Antibody variants against cofilin

The starting design is an antibody Fv that sits on a helix of cofilin, an actin-binding protein, and reaches the loop just before that helix.

Cofilin sequence: MSSGVGVNVECLQAFEELKLRKKYKYIIFKMSDNLKEVVVEKTAETSTYPEFLENLPADEPRYAVYDFDYEKPGDGQRNKITFYSWTPDTSKIRQKMVYASSKDAIRRQLVGIAVEMQGTDLSEVDYDSVLEKASRFSTA

Starting design: VH: QVQLVQSGAEVKKPGASVKVSCKASGYTFTNFAIHWVRQAPGQGLEWMGYILLNTGEAKYNEKFKGKATMTSDTSASTAYMELSSLRSDDTAVYYCARSDTYGDYLDYWGQGTTVTVSS VL: DIVMTQSPSTLSASVGDRVTITCKASQSVGSYLAWYQQKPGKAPKLLISDATTLQSGVPSRFSGSGSGTEFTLTISSLQPDDFATYFCQQVDRTPWTFGQGTKLEIK

In silico complex, binder last:
Amino acid sequence: MSSGVGVNVECLQAFEELKLRKKYKYIIFKMSDNLKEVVVEKTAETSTYPEFLENLPADEPRYAVYDFDYEKPGDGQRNKITFYSWTPDTSKIRQKMVYASSKDAIRRQLVGIAVEMQGTDLSEVDYDSVLEKASRFSTA
Amino acid sequence: QVQLVQSGAEVKKPGASVKVSCKASGYTFTNFAIHWVRQAPGQGLEWMGYILLNTGEAKYNEKFKGKATMTSDTSASTAYMELSSLRSDDTAVYYCARSDTYGDYLDYWGQGTTVTVSS
Amino acid sequence: DIVMTQSPSTLSASVGDRVTITCKASQSVGSYLAWYQQKPGKAPKLLISDATTLQSGVPSRFSGSGSGTEFTLTISSLQPDDFATYFCQQVDRTPWTFGQGTKLEIK
């Protein structure tokens, strides 16, 4: 058995670097090849949002977090950490099922997520979709 | 005890529609997928598609796109399949079946619903 | 679409016989292969998953073997309860497809 409830310790470590130290702009997580744990696939210290989306495979699921900066008219710059459950329609059902059943295990370790996105295609996770959700409940 | 109970037999005229239900019990409904499989009289088995009960996402065999619509009501632990614009060659037994935890292997089946389409 | 071809289509056998049913895939499906048993008027019953894994409650006289494009279901000593139609199914890629079936009849 790998670490804990099937979440590799590097996942939380990388998330803390993104959240607390702003080291990463995004992190992509995947299931290990044996489907027993969530692991870090990729980190990036800088990115545009379109560049981030290019790393979501067209035919395989992923989890991701993105350090989403946006501007709210009249409020200036804002930031919300956005979590993604990426499950493209062309994914095999065994991957869809494993990612669906594992989501709570990874998600509950990521304290500080303000926006959650579910996507089966890129239009569901495009910049405007995230912006609309991020803007709904501004604290200031 | 896992159980899938389907709605009763239907006799329909060409052009009508039918909605078959599949009520699940004995397990956590949203942890699995429901697949639909048809069997025409004296014929083999034909996979129609699945619905993921945690998201409501359906995947169809291309042959049945536009013919079949798969939905669910998770509060009632029930999956549905609607067949539209019925023709005589839609006459078959329609099964719902639960996947295993990977969504692949159909480990529990409903009793089947016979849909007969005749003028 | 992956075509699954079973042989034979009909098999006559006696109680106590060893029987073998073959399933061929038109492309490799790895080990993503199931076997089902169906009796008249009844839903199919899963016997074997993942080419070789016997399902709970299925008698040990049933076994599966093979990988890639050729798969075999074996009944080591046929019992009266085993007269049924048997289907293979690939679950490697959509659309999932069944073999045409093998009807096992009493001789």

Antibody residues are marked heavy or light, and numbering is sequential along each chain. Heavy Y50, heavy L52 and light W96 gather around cofilin I93, while heavy Y102, heavy D104 and light Y32 meet cofilin R94. Salt bridges link the antibody to cofilin D89, K92, R94 and K96. All structures here are computer models, and every effect on binding is predicted from them rather than measured.

1. What happens with L to I at heavy position 53, in CDR-H2? Prediction: the design is expected to be a much weaker binder than the start, which remains the running best. The leucine has no lasting contact with cofilin, yet the isoleucine variant cannot be placed reliably on the target. The contacts do not explain this result.

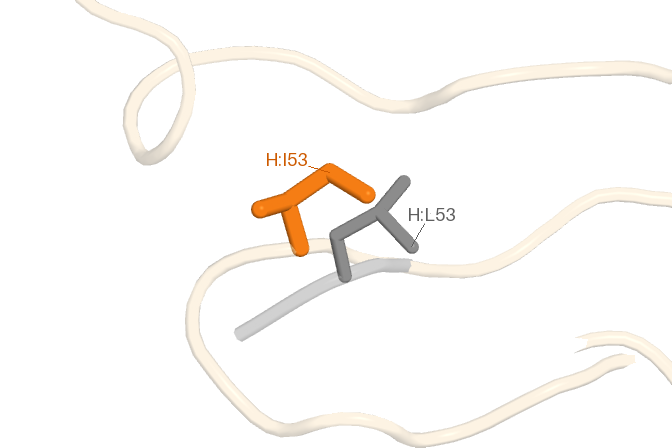
L to I at heavy position 53, with the old side chain gray, the new one orange and no cofilin residue (blue in other close-ups) near enough to draw. Each close-up shows one of several predicted models, with close polar atoms joined by dashes; the text counts only contacts that most of the models share.

2. Suppose L to I at heavy position 53 comes with T to E at heavy position 101, in CDR-H3? Prediction: predicted binding is weaker than for the running best. Heavy T101 only grazes cofilin M97, and the variant's placement is uncertain. The loss is smaller than with the isoleucine alone, suggesting that these effects do not simply add.

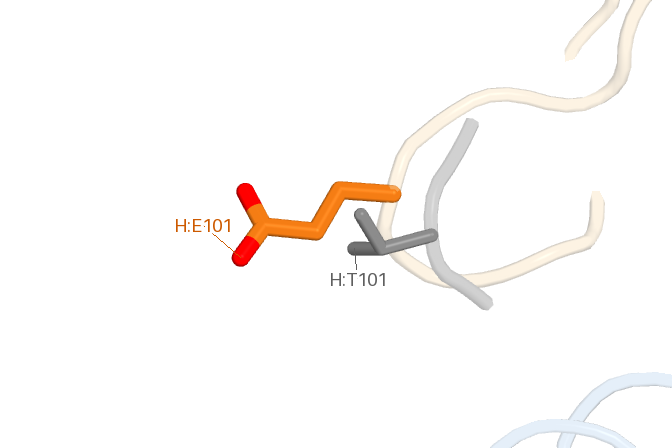
T to E at heavy position 101, overlaid on the earlier pose, with no cofilin residue in range.

3. What about L to W at heavy position 52 with Y to I at heavy position 102? Prediction: this design is predicted to bind far more weakly. Heavy L52 lies against cofilin I93, K96 and M97; heavy Y102 meets cofilin R94 and V98 and shares a backbone hydrogen bond with that arginine. No dependable new arrangement emerges. Tryptophan may crowd the helix, or isoleucine may cover it poorly.

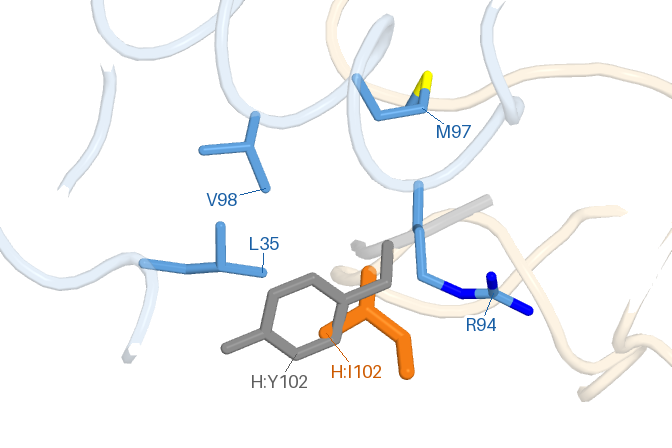
Y to I at heavy position 102, overlaid on the earlier pose beside cofilin L35, R94, M97 and V98.

4. How does T to E at heavy position 101 fare alone? Prediction: a weaker binder than the running best is expected. A small neutral residue at the edge of cofilin M97 becomes longer and charged. Its new contacts are unclear, but partly burying a carboxylate near methionine could be costly.

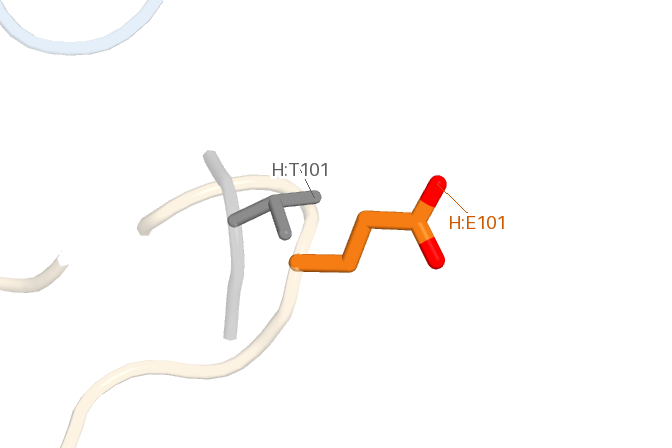
T to E at heavy position 101 on the earlier pose, with no cofilin residue close enough to show.

5. What follows from N to T at heavy position 54, S to T at heavy position 99 and G to P at heavy position 103? Prediction: predicted binding is much weaker. The original residues only brush cofilin, at I93, M97 and A100 between them, and the variant finds no convincing fit. Proline restricts the backbone and may distort CDR-H3, though its effect is not isolated.

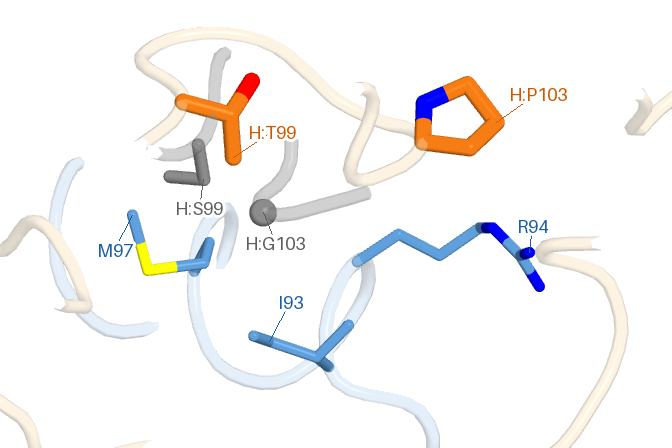
G to P at heavy position 103 and S to T at heavy position 99, overlaid near cofilin I93, R94 and M97.

6. How about E to F at heavy position 57, G to M at heavy position 103 and Y to E at light position 32? Prediction: the design is expected to be a far weaker binder. Its placement is unresolved. Phenylalanine removes a possible repulsion from cofilin D89 but cannot keep the salt bridge to cofilin K96. Adding bulk at the glycine, or losing the light-chain ring against cofilin R94, may also matter.

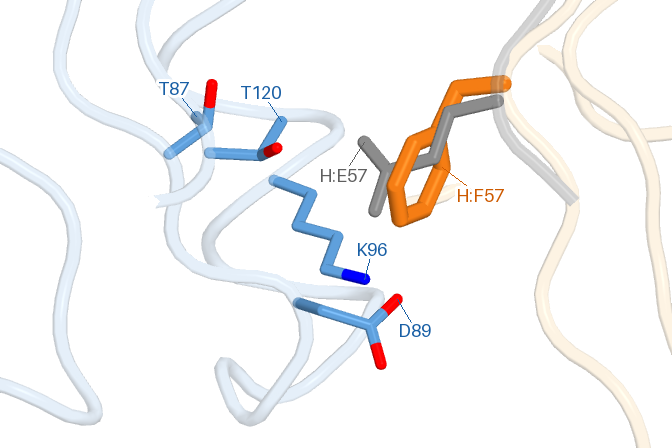
E to F at heavy position 57, overlaid near cofilin T87, D89, K96 and T120.

7. What comes of N to T at heavy position 31, F to M at heavy position 32 and V to L at light position 91? Prediction: this combination is predicted to bind much more weakly. The two original CDR-H1 residues skim cofilin M97, and light V91 has no consistent partner on the target. With no trustworthy model of the new complex, the cause stays open.

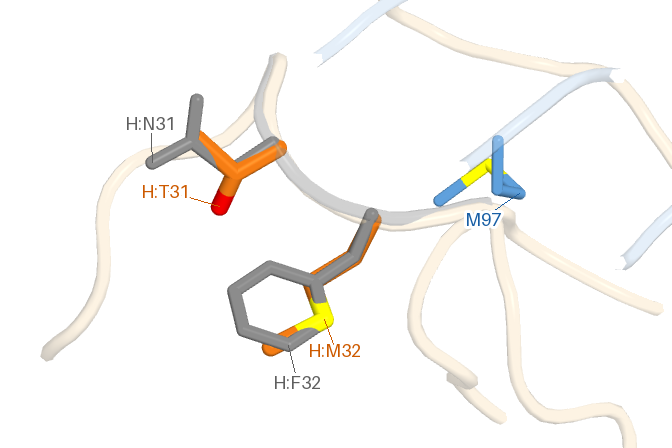
N to T at heavy position 31 and F to M at heavy position 32, overlaid near cofilin M97.

8. And K to V at heavy position 59 with D to S at light position 92? Prediction: predicted binding is weaker. Heavy K59 pairs with cofilin D89, and light D92 with cofilin K92. The new geometry is uncertain, but neither neutral replacement can form a salt bridge, so losing one or both pairs plausibly accounts for the drop.

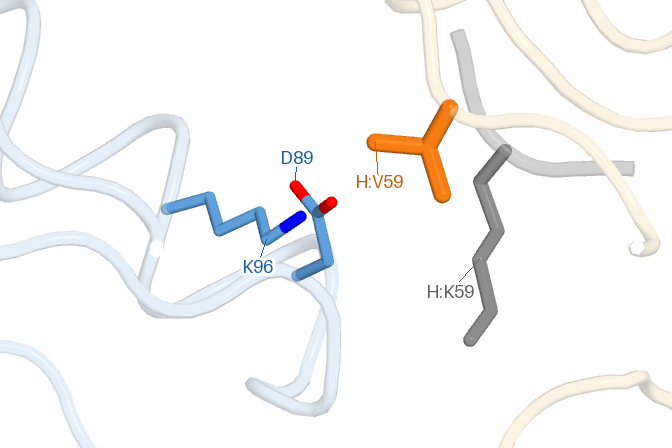
K to V at heavy position 59, with cofilin D89 and K96.

9. What does Y to L at heavy position 50, in CDR-H2, do? Prediction: a much weaker binder is expected. The tyrosine both rests against cofilin I93 and hydrogen-bonds to cofilin K96. Leucine keeps the hydrophobic character but has neither the ring nor the hydroxyl, which may be why no clear binding mode appears.

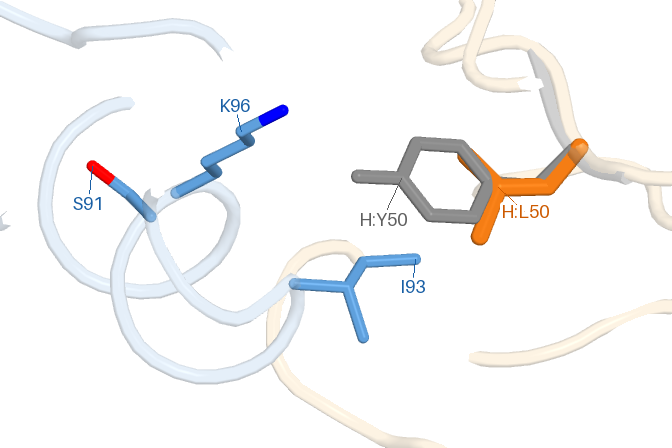
Y to L at heavy position 50, overlaid near cofilin S91, I93 and K96.

10. What if the mutations are Y to F at heavy position 50 and H to Y at heavy position 35? Prediction: predicted binding is far weaker. The new contacts cannot be assigned. Phenylalanine keeps the ring but cannot make the hydrogen bond to cofilin K96. Heavy H35 just reaches cofilin I93, and a larger tyrosine there could also disturb the fit.

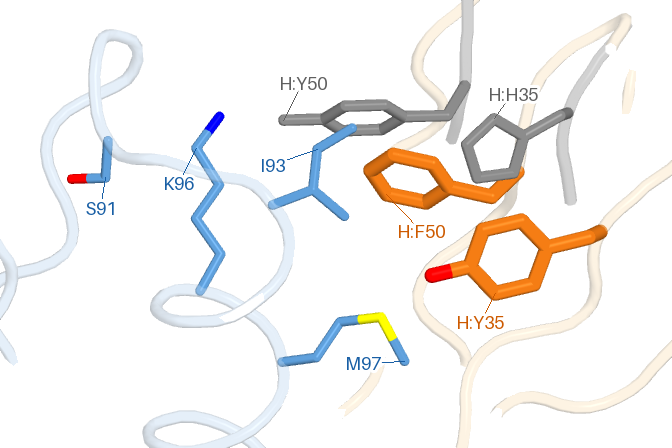
Y to F at heavy position 50 and H to Y at heavy position 35, with cofilin S91, I93, K96 and M97.

11. Where does W to I at light position 96, in CDR-L3, lead? Prediction: the design is predicted to bind more weakly, so the start is still the running best. Tryptophan offers cofilin I93 a broad nonpolar face. The smaller isoleucine probably covers less of it, although the variant's modelled position is too doubtful to confirm that.

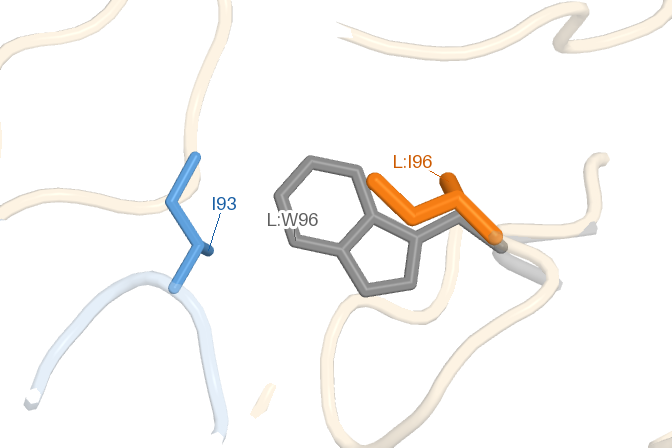
W to I at light position 96, overlaid near cofilin I93.

12. What happens with L to I at heavy position 52? Prediction: predicted binding is stronger, and this design becomes the running best. Isoleucine touches the same cofilin residues as leucine: I93, K96 and M97. Nearby, heavy A33 now settles against cofilin M97, and heavy N54 against cofilin A100. Branching closer to the backbone may let these neighbours approach the helix while preserving the hydrophobic contact.

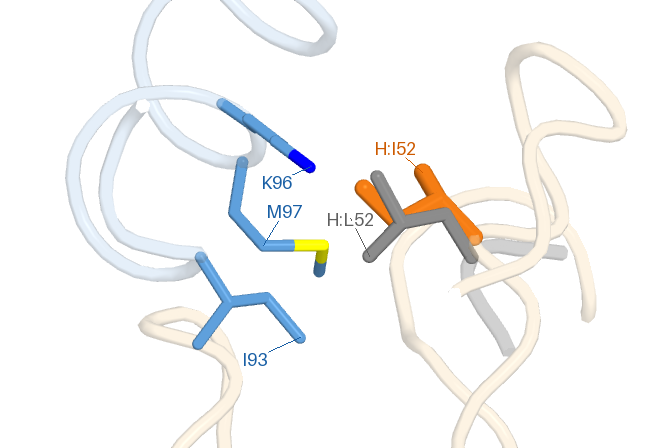
L to I at heavy position 52, with cofilin I93, K96 and M97.

13. How do A to Y at heavy position 33, Y to F at heavy position 102 and Y to M at heavy position 105 fare together? Prediction: the design is expected to be a much weaker binder than the running best. It has no well-defined placement. Tyrosine may be too large where heavy A33 meets cofilin M97, but the other mutations alter residues beside cofilin R94 and could contribute.

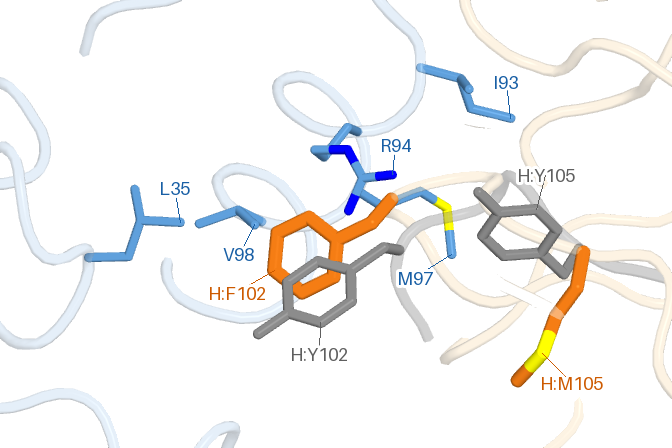
Y to F at heavy position 102 and Y to M at heavy position 105, overlaid near cofilin L35, I93, R94, M97 and V98.

14. What about L to I at heavy position 53 with N to L at heavy position 54? Prediction: this design is predicted to bind more tightly, and both mutations join the running best. Heavy 53 still makes no regular contact. Heavy L54 keeps the asparagine's contact with cofilin A100 and adds cofilin S101. A nonpolar side chain plausibly suits these small helix residues, though that mutation is not tested alone.

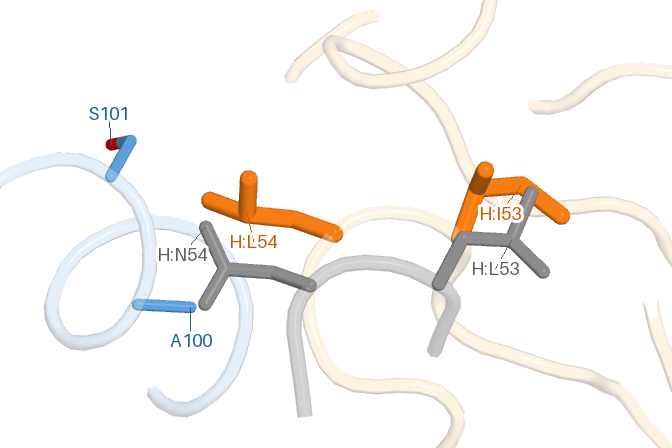
N to L at heavy position 54 and L to I at heavy position 53, with cofilin A100 and S101.

15. What does Y to H at heavy position 50 bring? Prediction: predicted binding is much weaker, and the running best keeps its tyrosine. The variant cannot be positioned with any certainty. Histidine is aromatic and can hydrogen-bond, but being shorter and more polar, it may fail to cover cofilin I93 while reaching cofilin K96.

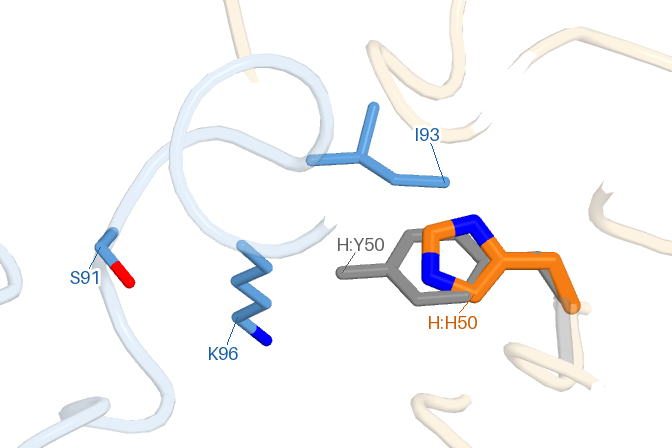
Y to H at heavy position 50, overlaid near cofilin S91, I93 and K96.

16. What follows from F to W at heavy position 32, I to L at heavy position 52 and D to A at heavy position 107? Prediction: a stronger binder is expected, and all three mutations are kept. The antibody shifts on the target. Where heavy F32 grazes cofilin M97, heavy W32 lies against cofilin R94, and its broad ring may suit arginine. Heavy 52 keeps cofilin M97 but leaves I93 and K96, while heavy 107 has no stable contact before or after. Heavy N31 gains cofilin S3 and a backbone hydrogen bond with cofilin R94, and heavy H35 closes on cofilin I93. The salt bridges from heavy E57 to cofilin K96 and heavy K59 to cofilin D89 are lost. No single mutation can take the credit.

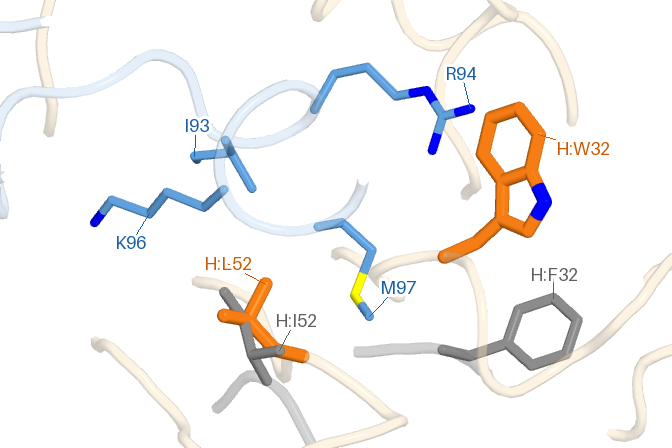
I to L at heavy position 52 and F to W at heavy position 32, with cofilin I93, R94, K96 and M97.

Design 16 is the best overall and is predicted to bind far more tightly than the start, with moderate confidence in its modelled interface. It carries heavy W32, I53, L54 and A107, with heavy 52 back at leucine.

Final design: VH: QVQLVQSGAEVKKPGASVKVSCKASGYTFTNWAIHWVRQAPGQGLEWMGYILILTGEAKYNEKFKGKATMTSDTSASTAYMELSSLRSDDTAVYYCARSDTYGDYLAYWGQGTTVTVSS VL: DIVMTQSPSTLSASVGDRVTITCKASQSVGSYLAWYQQKPGKAPKLLISDATTLQSGVPSRFSGSGSGTEFTLTISSLQPDDFATYFCQQVDRTPWTFGQGTKLEIK

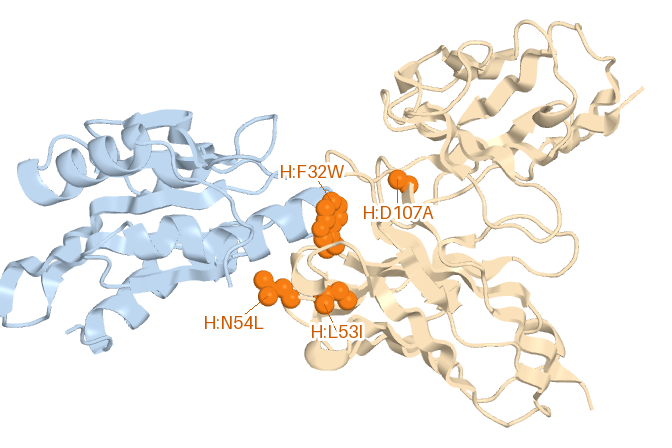
The final complex, with cofilin pale blue, the antibody pale orange and side chains that differ from the start as orange spheres.

So what does cofilin want from a binder? The predictions favor aromatic cover for cofilin I93 from light W96 and heavy Y50, whose hydrogen bond to cofilin K96 persists in the final design. Further along the helix, they favor aliphatic side chains: leucine or isoleucine at heavy 52 against cofilin M97, and leucine at heavy 54 over cofilin M97, A100 and S101.

Around cofilin's basic residues, the favored design combines rings with polar partners. Cofilin R94 meets heavy W32 and forms hydrogen bonds involving the backbone with heavy N31, T101 and D104. Cofilin K92 rests against light Y32 and pairs with the acidic light D92. Heavy Y102 now lies on cofilin loop residues N34 and L35.

The predictions argue against replacing heavy Y50, shrinking light W96 or putting glutamate at heavy 101. Bulky residues at heavy 33, 35 and 52, and replacements for heavy G103, look risky, though that evidence comes only from combined mutations. Other preferences depend on context: isoleucine at heavy 53 fares badly alone yet belongs to the best design, which also does without the starting salt bridges to cofilin D89 and K96.